# Minibinder interface with a Shimazuella serine/threonine protein kinase

Target, a Shimazuella serine/threonine protein kinase (possibly one domain of it): MPCNFKSKGRIKISIESDPLKRSTISNELSTIKLEKKVDSQEVTVLHIPGTFQIIGVGTDAVVVQHETEPTFVYKIYVDQAVHKCEVEYSIYEQLKDCKTYAVCYEKGPNFLKLSYEKGPTLYQCLEQGVEINPEVIEEVEAAREYARQKGLNPRDIHLGNVIFQDGHAKIIDVSEYRKSGNDNRWEHLVEGYHMFYSYIKGMKIPTFLIETVKKLYKQEEDIARFFTRLRDLLTF

Starting minibinder: MRLEDIDFFSDEFDRAFSEFFDEHGDELRELKRQTGISPRLLFTLMAKDKPVAEGYLGRFSPEVRRRAYRLYREFADRFE

Folding the sequences together gives this model.
């Protein structure tokens, strides 16, 4: 059924093209103050307007969400890491056709505007007892291969960087994809998943246990011994 | 050292649990069958996070819960 369009001087205005709204958020973003101390593992937020919520804090950046933009987040870099903003932007441009990665909509002087990927991390899936289906593993592997075909190095993938989203995976941090070397972290996670996940499926795993296993992994030079000790915990 | 303070991935813990298993193997196997959880993991939860352990055990009969607590207490008594 065709709809008659009234032409009484009505102006079509897109929210994305509203100069006042863009200017307001841009001004608020510029007031956010971050600090990274030399001995600190994470960024410290010194000042943030009440219109933003902190979604996550990392080594060189903070992820925030504006109250008026529930489908987006802003990854904001500390001053000494602004060069990483440019690098990460270029990585997102190479990955833009792979649906497993988050979407980058905008690059600012010290920030990226990214899609907000709803859902628990794989870490939170373990804590909450949310079942991690095999398709999640397969989708991350396919996304890693896509990145390799683009000449990138899909590394630093861990429980905190993969979102579980209705039985599918989303990878939300590509910042190390230009670094050399193989950390084997995801490969070891996949191996552990296949060997052990059946023993813990459906259980809410306490945070202290996840952290203790992560600590053991970091300390063990022999991966075979790490898996033996984990097997003993879960089966014996 | 008390059980709640021990590193459950340590050689000390491994040796203590292996000795305990040699002594109580049939009951530990039955506990695993009844709960679906390895006794090593269950004791770690009971030592480190009592509310979580109680949640897991709450779905089982009083007999199963009593066995779990008795075996845990006997294992814990091996530590100072």
């Amino acid at each position: 059924m065709p709809c008659n369009f009234k032409s009484k001087g009505r102006i079509k205005i897109s929210i994305e093209s509203d100069p006042l709204k863009r200017s307001t958020i841009s001004n608020e973003l510029s007031t956010i103050k971050l600090e990274k101390k030399v001995d600190s593992q994470e960024v410290t937020v010194l000042h943030i307007p009440g219109t933003f919520q902190i979604i996550g804090v990392g080594t060189d950046a903070v992820v925030v969400q504006h109250e008026t933009e529930p489908t987006f987040v802003y990854k904001i870099y500390v001053d000494q890491a602004v060069h990483k903003c440019e690098v990460e932007y270029s990585i997102y441009e190479q990955l833009k056709d792979c649906k497993t990665y988050a979407v980058c909509y905008e690059k600012g002087p010290n920030f990226l505007k990214l899609s907000y990927e709803k859902g628990p991390t794989l870490y939170q899936c373990l804590e909450q007892g949310v079942e991690i289906n095999p398709e999640v593993i397969e989708e991350v592997e396919a996304a890693r291969e896509y990145a390799r075909q683009k000449g990138l190095n899909p590394r630093d993938i861990h429980l905190g960087n993969v979102i579980f989203q209705d039985g599918h995976a989303k990878i939300i941090d590509v910042s190390e994809y230009r670094k050399s070397g193989n950390d084997n972290r995801w490969e070891h996670l996949v191996e552990g998943y296949h060997m052990f996940y059946s023993y813990i499926k459906g259980m809410k795993i306490p945070t202290f246990l996840i952290e203790t296993v992560k600590k053991l992994y970091k300390q063990e030079e022999d991966i075979a011994r790490f898996f033996t000790r984990l097997r003993d915990l879960l089966t014996f | 050292m008390r059980l709640e303070d021990i590193d459950f991935f340590s050689d000390e813990f491994d040796r203590a649990f292996s000795e305990f298993f040699d002594e109580h193997g049939d009951e530990l196997r039955e506990l695993k069958r009844q709960t679906g959880i390895s006794p090593r993991l269950l004791f770690t939860l009971m030592a480190k996070d009592k509310p979580v352990a109680e949640g897991y055990l709450g779905r089982f009969s009083p007999e199963v819960r009593r066995r779990a607590y008795r075996l845990y207490r006997e294992f814990a008594d091996r530590f100072e």

The site lay at the C-terminal end of the target sequence. It comprised a loop from Met203 to Pro206, helical residues including Tyr199, Phe208, Leu209, Thr212, Val213, Leu216 and Arg229 to Thr235, and the last residue, Phe236. The 80-residue binder faced it with three helices and adjoining loops. Below, residues numbered 80 or lower are the binder's, and higher numbers are the target's.

All structures were computed, and every outcome was estimated from the modelled interface rather than measured. Each design was compared with the parent sequence, meaning the best one up to that point.

## Around the target's Pro206

The first swap, Val52His, replaced a valine in binder helix 3 that rested against the target's Pro206. Predicted affinity increased, and His52 was carried forward. The histidine kept the proline contact, lay against Lys204 and hydrogen-bonded to that residue's backbone. A longer side chain with a polar ring probably suited this loop because it could both cover it and pair with an exposed backbone group. Elsewhere, binder Arg40 gained a backbone-to-backbone hydrogen bond with Phe236, while Phe8 lost steady contact with the target.

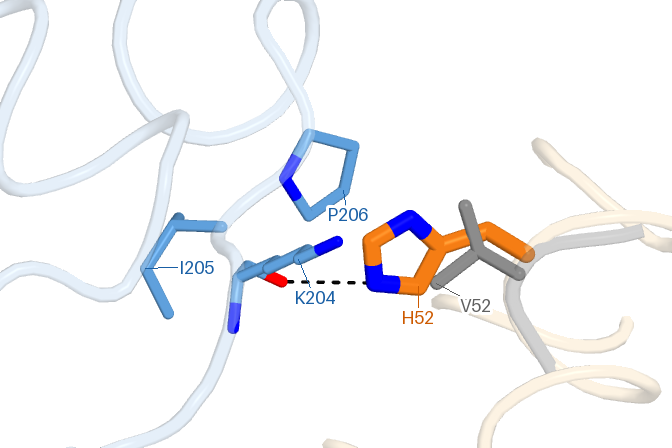
Val52His beside target Lys204, Ile205 and Pro206, with the old side chain in gray, the new one in orange and target residues in blue. In every panel, a dashed line is a polar contact in that particular model; the discussion ignores those that don't recur across predictions.

Leu45Ile changed a helix 2 leucine that touched Pro206 and Phe208. The result was a predicted gain, and Ile45 joined the parent sequence. The isoleucine held on to Pro206 alone, so added contact did not account for the improvement. Its branching near the backbone may simply have fitted the space better.

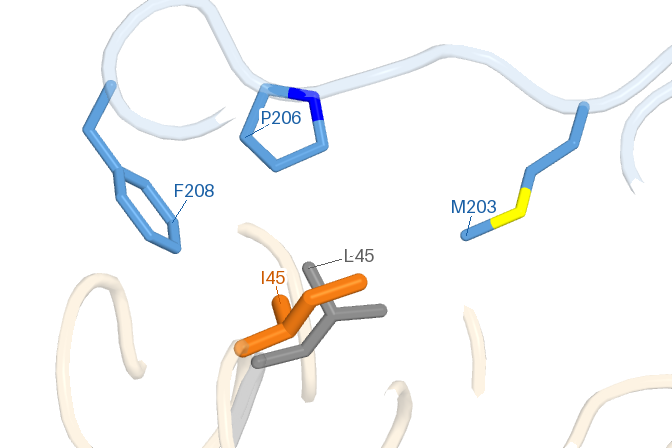
Leu45Ile with target Met203, Pro206 and Phe208.

## Around the end of the target chain

In helix 1, Phe17Met replaced a ring that lay against the target's Phe236. Computed binding was about the same, and the parent sequence stayed. Met17 made no steady target contact, but binder Phe21 now met Phe236 and may have made up for the missing ring.

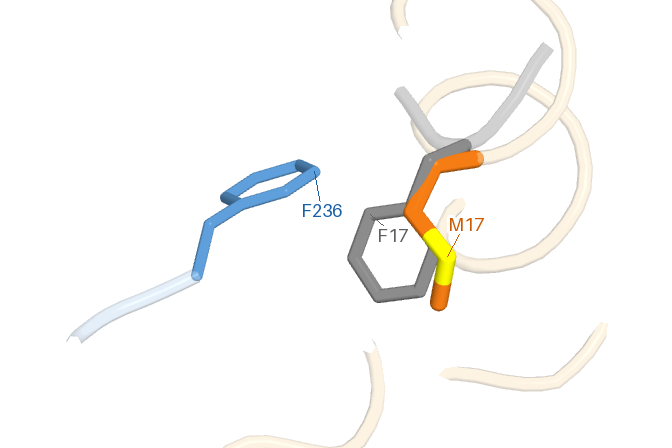
Phe17Met and target Phe236.

Pro39Lys altered a helix 2 proline that only grazed Phe236. This design was expected to be a weaker binder and was dropped. Lys39 hydrogen-bonded to the backbone of Phe236, while Ser38 and Arg40 lost their own contacts with that residue. The new bonding thus came at the neighbors' expense, and removing a rigid proline may also have loosened the start of the helix.

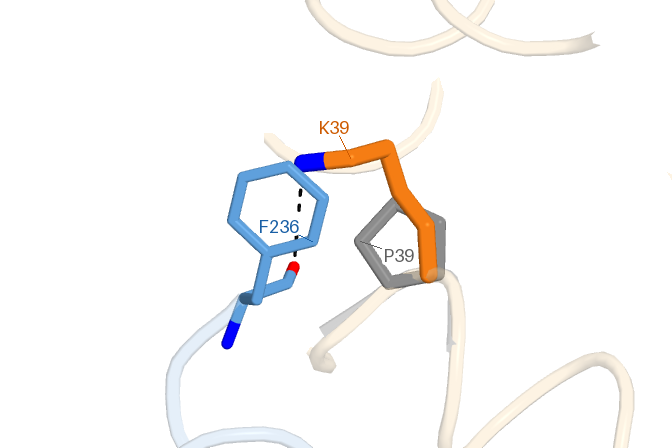
Pro39Lys next to target Phe236.

Phe8Leu+Phe17Tyr changed a loop residue with no steady target contact together with the ring beside Phe236. Predicted affinity hardly moved, so neither swap was kept. Leu8 reached Thr212 and Leu233, and Tyr17 stayed against Phe236 while adding a hydrogen bond to its backbone. Losses at Ser38 and Arg40 may have offset these additions, and the effects of the two swaps could not be separated.

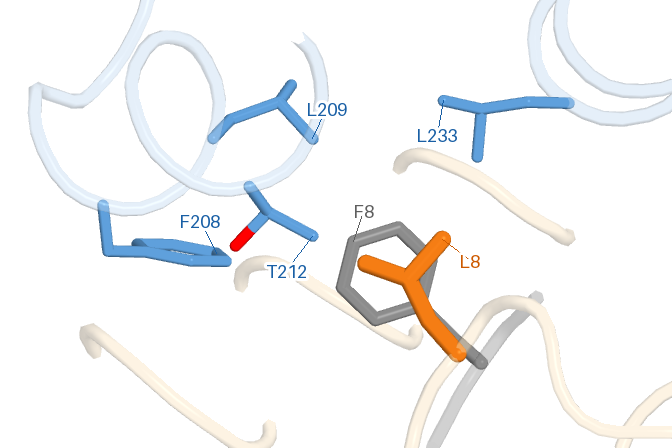
Phe8Leu with target Phe208, Leu209, Thr212 and Leu233.

Ser38Thr added a methyl group to a serine in the loop before helix 2, which hydrogen-bonded to the backbone of Leu233 and nestled against Leu234, Thr235 and Phe236. Computed binding went down sharply, and the swap was discarded. Thr38 kept all of those contacts, although Arg40 lost its backbone bond to Phe236. The contacts did not explain so large a drop, but the methyl may have crowded a tight spot.

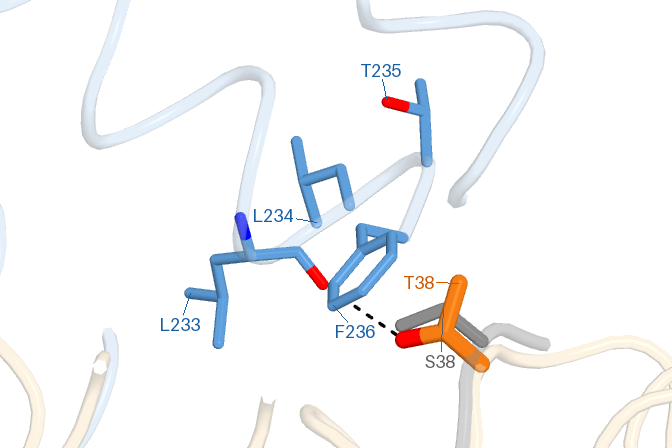
Ser38Thr among target Leu233, Leu234, Thr235 and Phe236.

Ser38Leu put a larger, nonpolar side chain in place of the same hydrogen-bonding serine. A large predicted loss followed, and Ser38 remained. The leucine touched Tyr199, Leu234 and Phe236 but could not bond to Leu233. Binder Lys32 also lost its hydrogen bond to Thr235, and Leu41 came away from Leu233, suggesting that the extra bulk had displaced the end of the target chain.

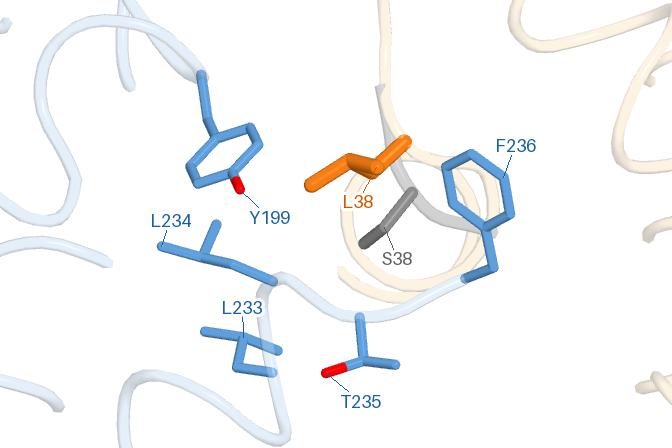
Ser38Leu with target Tyr199 and Leu233 through Phe236.

Arg40Asp reversed the charge of a helix 2 arginine that lay along Asp232 and Leu233 and shared a backbone hydrogen bond with Phe236. Predicted affinity decreased greatly, and the design was set aside. The complex could not be modelled with confidence, leaving no new contacts to interpret. Repulsion from the target's Asp232, together with the loss of a long side chain, was a plausible cause.

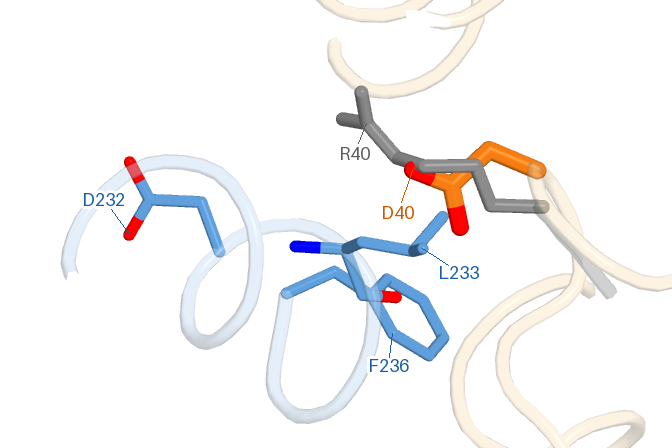
Arg40Asp near target Asp232, Leu233 and Phe236.

## The 199–206 stretch and the neighboring helix faces

Phe8Met+Ile45Arg combined a swap at the loop phenylalanine, which lacked a steady partner, with one at the isoleucine on Pro206. The pair was expected to bind far more weakly and was not kept. No reliable binding arrangement emerged. A charged arginine may have been poorly suited to the nonpolar surface around Pro206, but neither swap was tried alone.

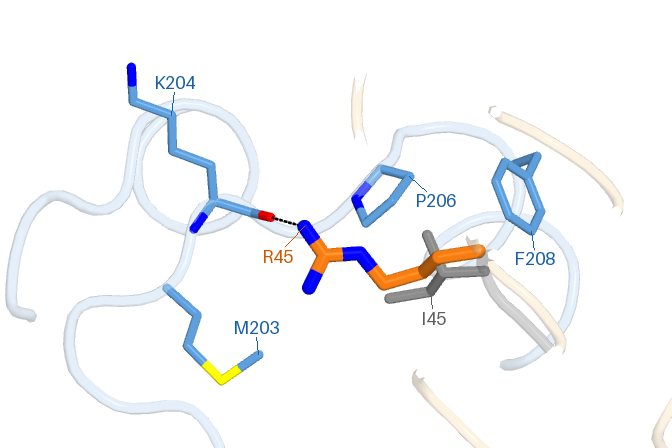
Ile45Arg with target Met203, Lys204, Pro206 and Phe208.

His52Tyr exchanged the histidine that covered Lys204 and Pro206 and bonded to the Lys204 backbone. Computed binding was essentially unchanged, so His52 stayed. Tyrosine preserved these interactions and also reached Met203. Both rings carry a hydrogen-bond donor, which the earlier valine side chain lacked, and this shared feature probably mattered more than the extra reach.

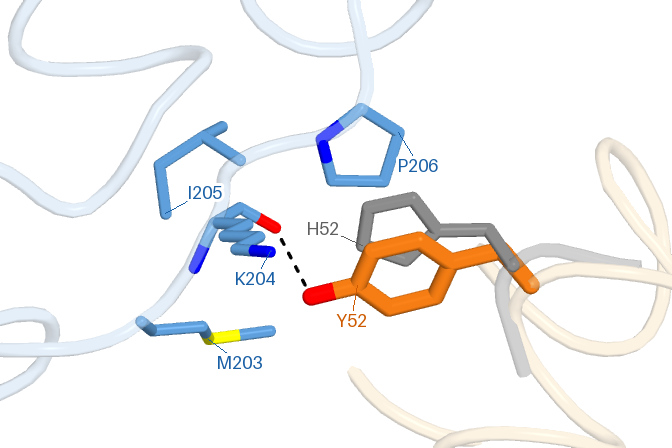
His52Tyr along target Met203, Lys204, Ile205 and Pro206.

Ile37Glu introduced a charge at a loop isoleucine that leaned on Met203. It brought a predicted loss and was dropped. Glu37 only brushed Tyr199 and Met203, and fresh contacts from Phe21, Leu28 and Arg29 to Phe236 did not compensate. The methionine probably favored a nonpolar partner over a carboxylate, which is costly to withdraw from water.

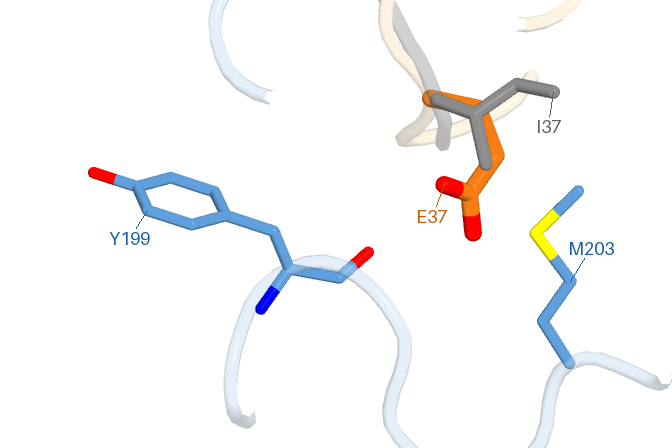
Ile37Glu beside target Tyr199 and Met203.

Phe9Tyr added a hydroxyl to a loop phenylalanine that sat among Thr212, Val213, Leu216, Arg229 and Leu233, with its backbone hydrogen-bonded to Arg229. Computed binding fell steeply, and Phe9 was retained. Tyr9 kept the backbone bond but lost Val213 and Leu233. This largely nonpolar pocket apparently had neither room nor a partner for the hydroxyl, so the ring could not seat as fully.

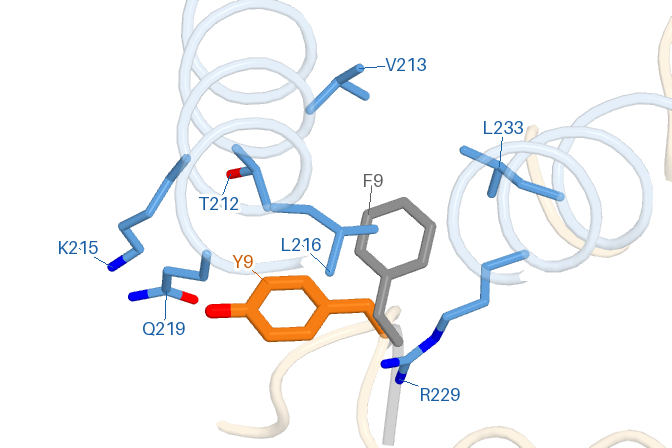
Phe9Tyr with target Thr212, Val213, Lys215, Leu216, Gln219, Arg229 and Leu233.

## Around the target's Leu233

Arg40Phe placed an aromatic ring where the arginine ran alongside Asp232 and Leu233. Predicted affinity decreased, and the parent sequence was unchanged. Phe40 touched both residues as well as Phe236, though the backbone hydrogen bond was gone. Taken with the aspartate result, this suggested that bulk could partly stand in for arginine, but that a positive charge suited the vicinity of Asp232 best.

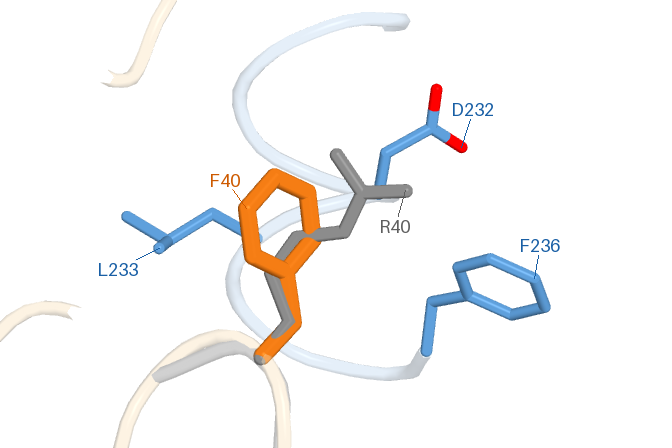
Arg40Phe against target Asp232, Leu233 and Phe236.

Leu41Gln made a polar residue of the helix 2 leucine that contacted Met203 and Leu233. This design was expected to be a much weaker binder and went no further. Gln41 made only glancing contact with Ile200, Met203, Ile205, Leu209, Leu233 and Leu234. All of these side chains are hydrophobic, so the amide probably gave up its bonds to water with little in return.

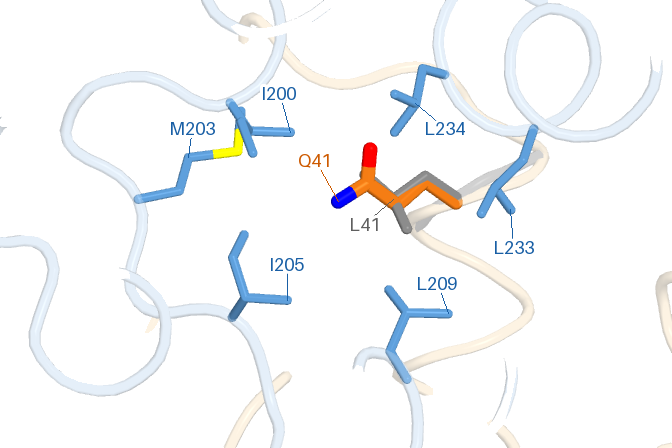
Leu41Gln among target Ile200, Met203, Ile205, Leu209, Leu233 and Leu234.

Ser38Gly removed the side chain that bonded to Leu233 and fitted against Leu234, Thr235 and Phe236. Computed binding went down, and the serine stayed. Glycine lost the hydrogen bond and kept only a faint contact with Leu234. Its penalty was smaller than that of threonine or leucine, suggesting that the hydroxyl was useful but that overfilling this space cost more than emptying it.

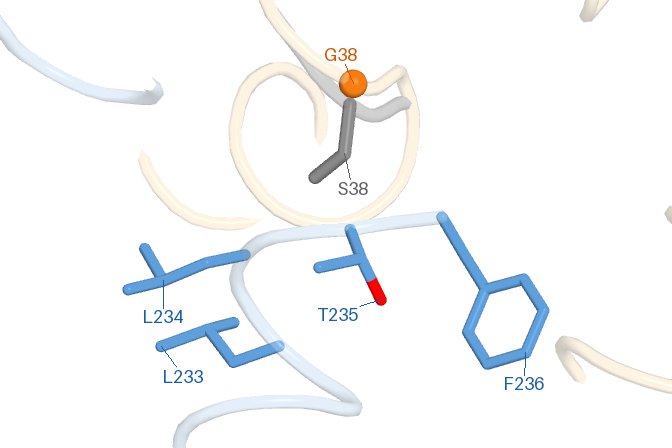
Ser38Gly with target Leu233, Leu234, Thr235 and Phe236.

## The binder's N-terminal loop and helix 1

Phe8Pro+Phe17Tyr replaced the loop phenylalanine that had no steady contact and the helix 1 phenylalanine on Phe236. Predicted affinity increased, and both swaps entered the parent sequence. Pro8 rested on Thr212, while Tyr17 lay against Phe236 and hydrogen-bonded to its backbone. Arg40 lost its backbone bond to Phe236, so that bond was apparently dispensable.

The earlier Phe8Leu+Phe17Tyr design differed only at position 8 and had shown no predicted gain. Proline was therefore preferred to leucine in this setting, perhaps because it stiffened the loop next to Phe9. Whether Tyr17 contributed remained unresolved.

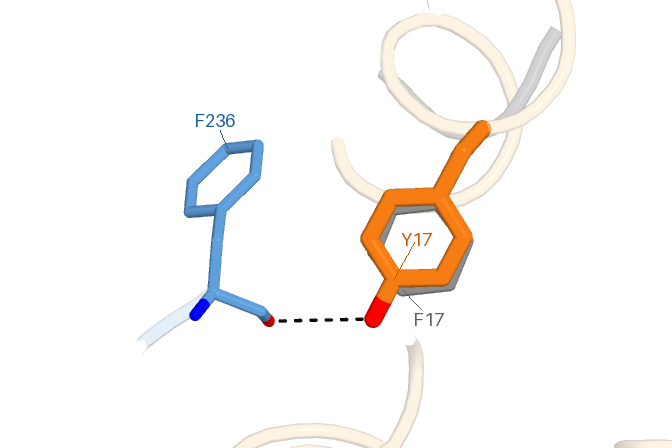
Phe17Tyr next to target Phe236.

Phe9Asp put a short acidic side chain in place of the ring held among Thr212, Val213, Leu216, Arg229 and Leu233. The predicted loss was large, and the swap was rejected. Asp9 kept only the Leu216 contact and the backbone bond to Arg229. Nearby, Pro8 left Thr212 and Asp11 lost its salt bridge to Arg229, and a new salt bridge from Asp7 to Lys215 did not make up the difference. As with tyrosine, the pocket seemed to need a wholly nonpolar occupant.

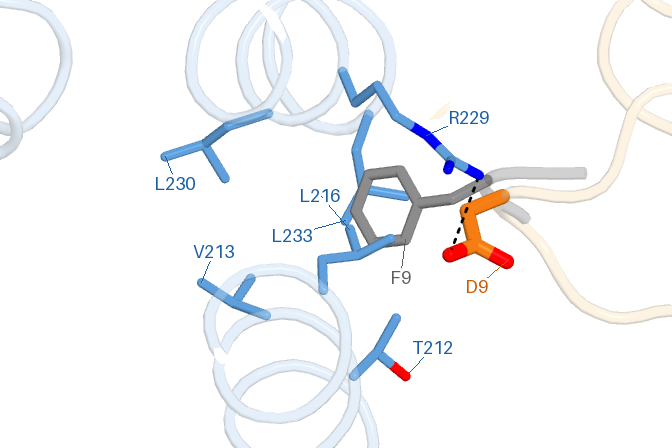
Phe9Asp with target Thr212, Val213, Leu216, Arg229, Leu230 and Leu233.

Phe21Trp enlarged a helix 1 ring that touched Phe236. Computed binding stayed about level, and Phe21 was kept. Tryptophan made the same contact and found no new partner, so the position probably had spare room but little more target surface to cover.

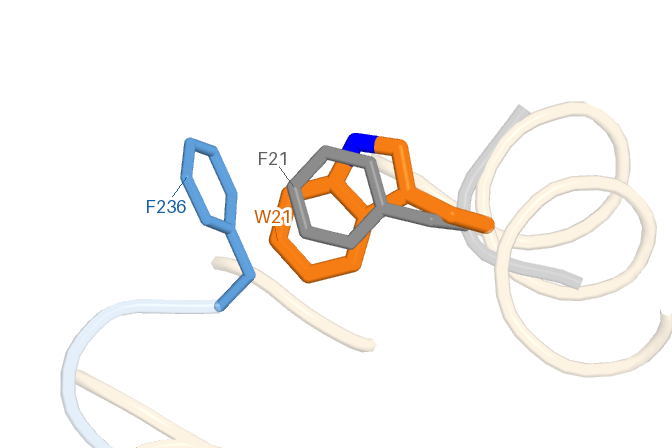
Phe21Trp beside target Phe236.

## The final interface

The best design carried Phe8Pro+Phe17Tyr+Leu45Ile+Val52His. Its interface was modelled with confidence, and it was expected to be a much stronger binder than the starting sequence.

Final minibinder: MRLEDIDPFSDEFDRAYSEFFDEHGDELRELKRQTGISPRLLFTIMAKDKPHAEGYLGRFSPEVRRRAYRLYREFADRFE

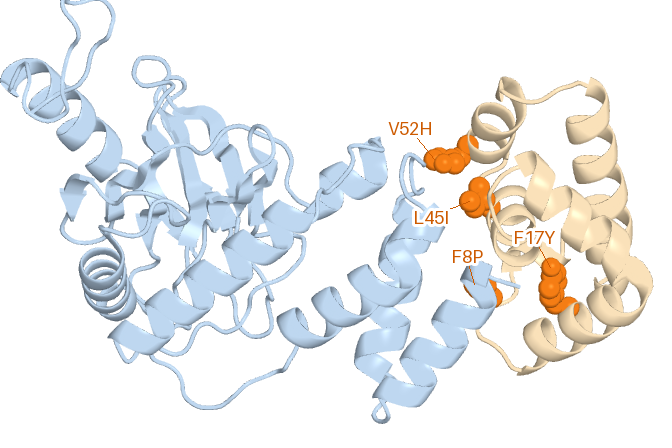
The whole final complex, with the target in pale blue, the binder in pale orange and the side chains that differ from the start as orange spheres.

The predictions favored an interface built on two hydrophobic anchors: Phe9 in the pocket lined by the target's Val213, Leu216 and Leu233, and Leu41 against Met203, Leu209 and Leu233. At the end of the target chain, they favored the small hydroxyl side chain of Ser38, followed by Pro39, with the long, positive Arg40 beside Asp232. Along the target loop, they favored nonpolar isoleucines at 37 and 45 and a hydrogen-bonding ring, histidine or tyrosine, at 52. Proline at 8 was favored in combination with Tyr17, while positions 17 and 21 tolerated the other large side chains tried.

The changes to avoid, according to the predictions, were polar groups at 9 or 41, anything larger or smaller than serine at 38, lysine at 39, negative charge at 37, and an acidic or aromatic residue at 40. Extra contacts alone were a poor guide, since predicted affinity appeared to depend more on matching each side chain's size and polarity to its patch of the target.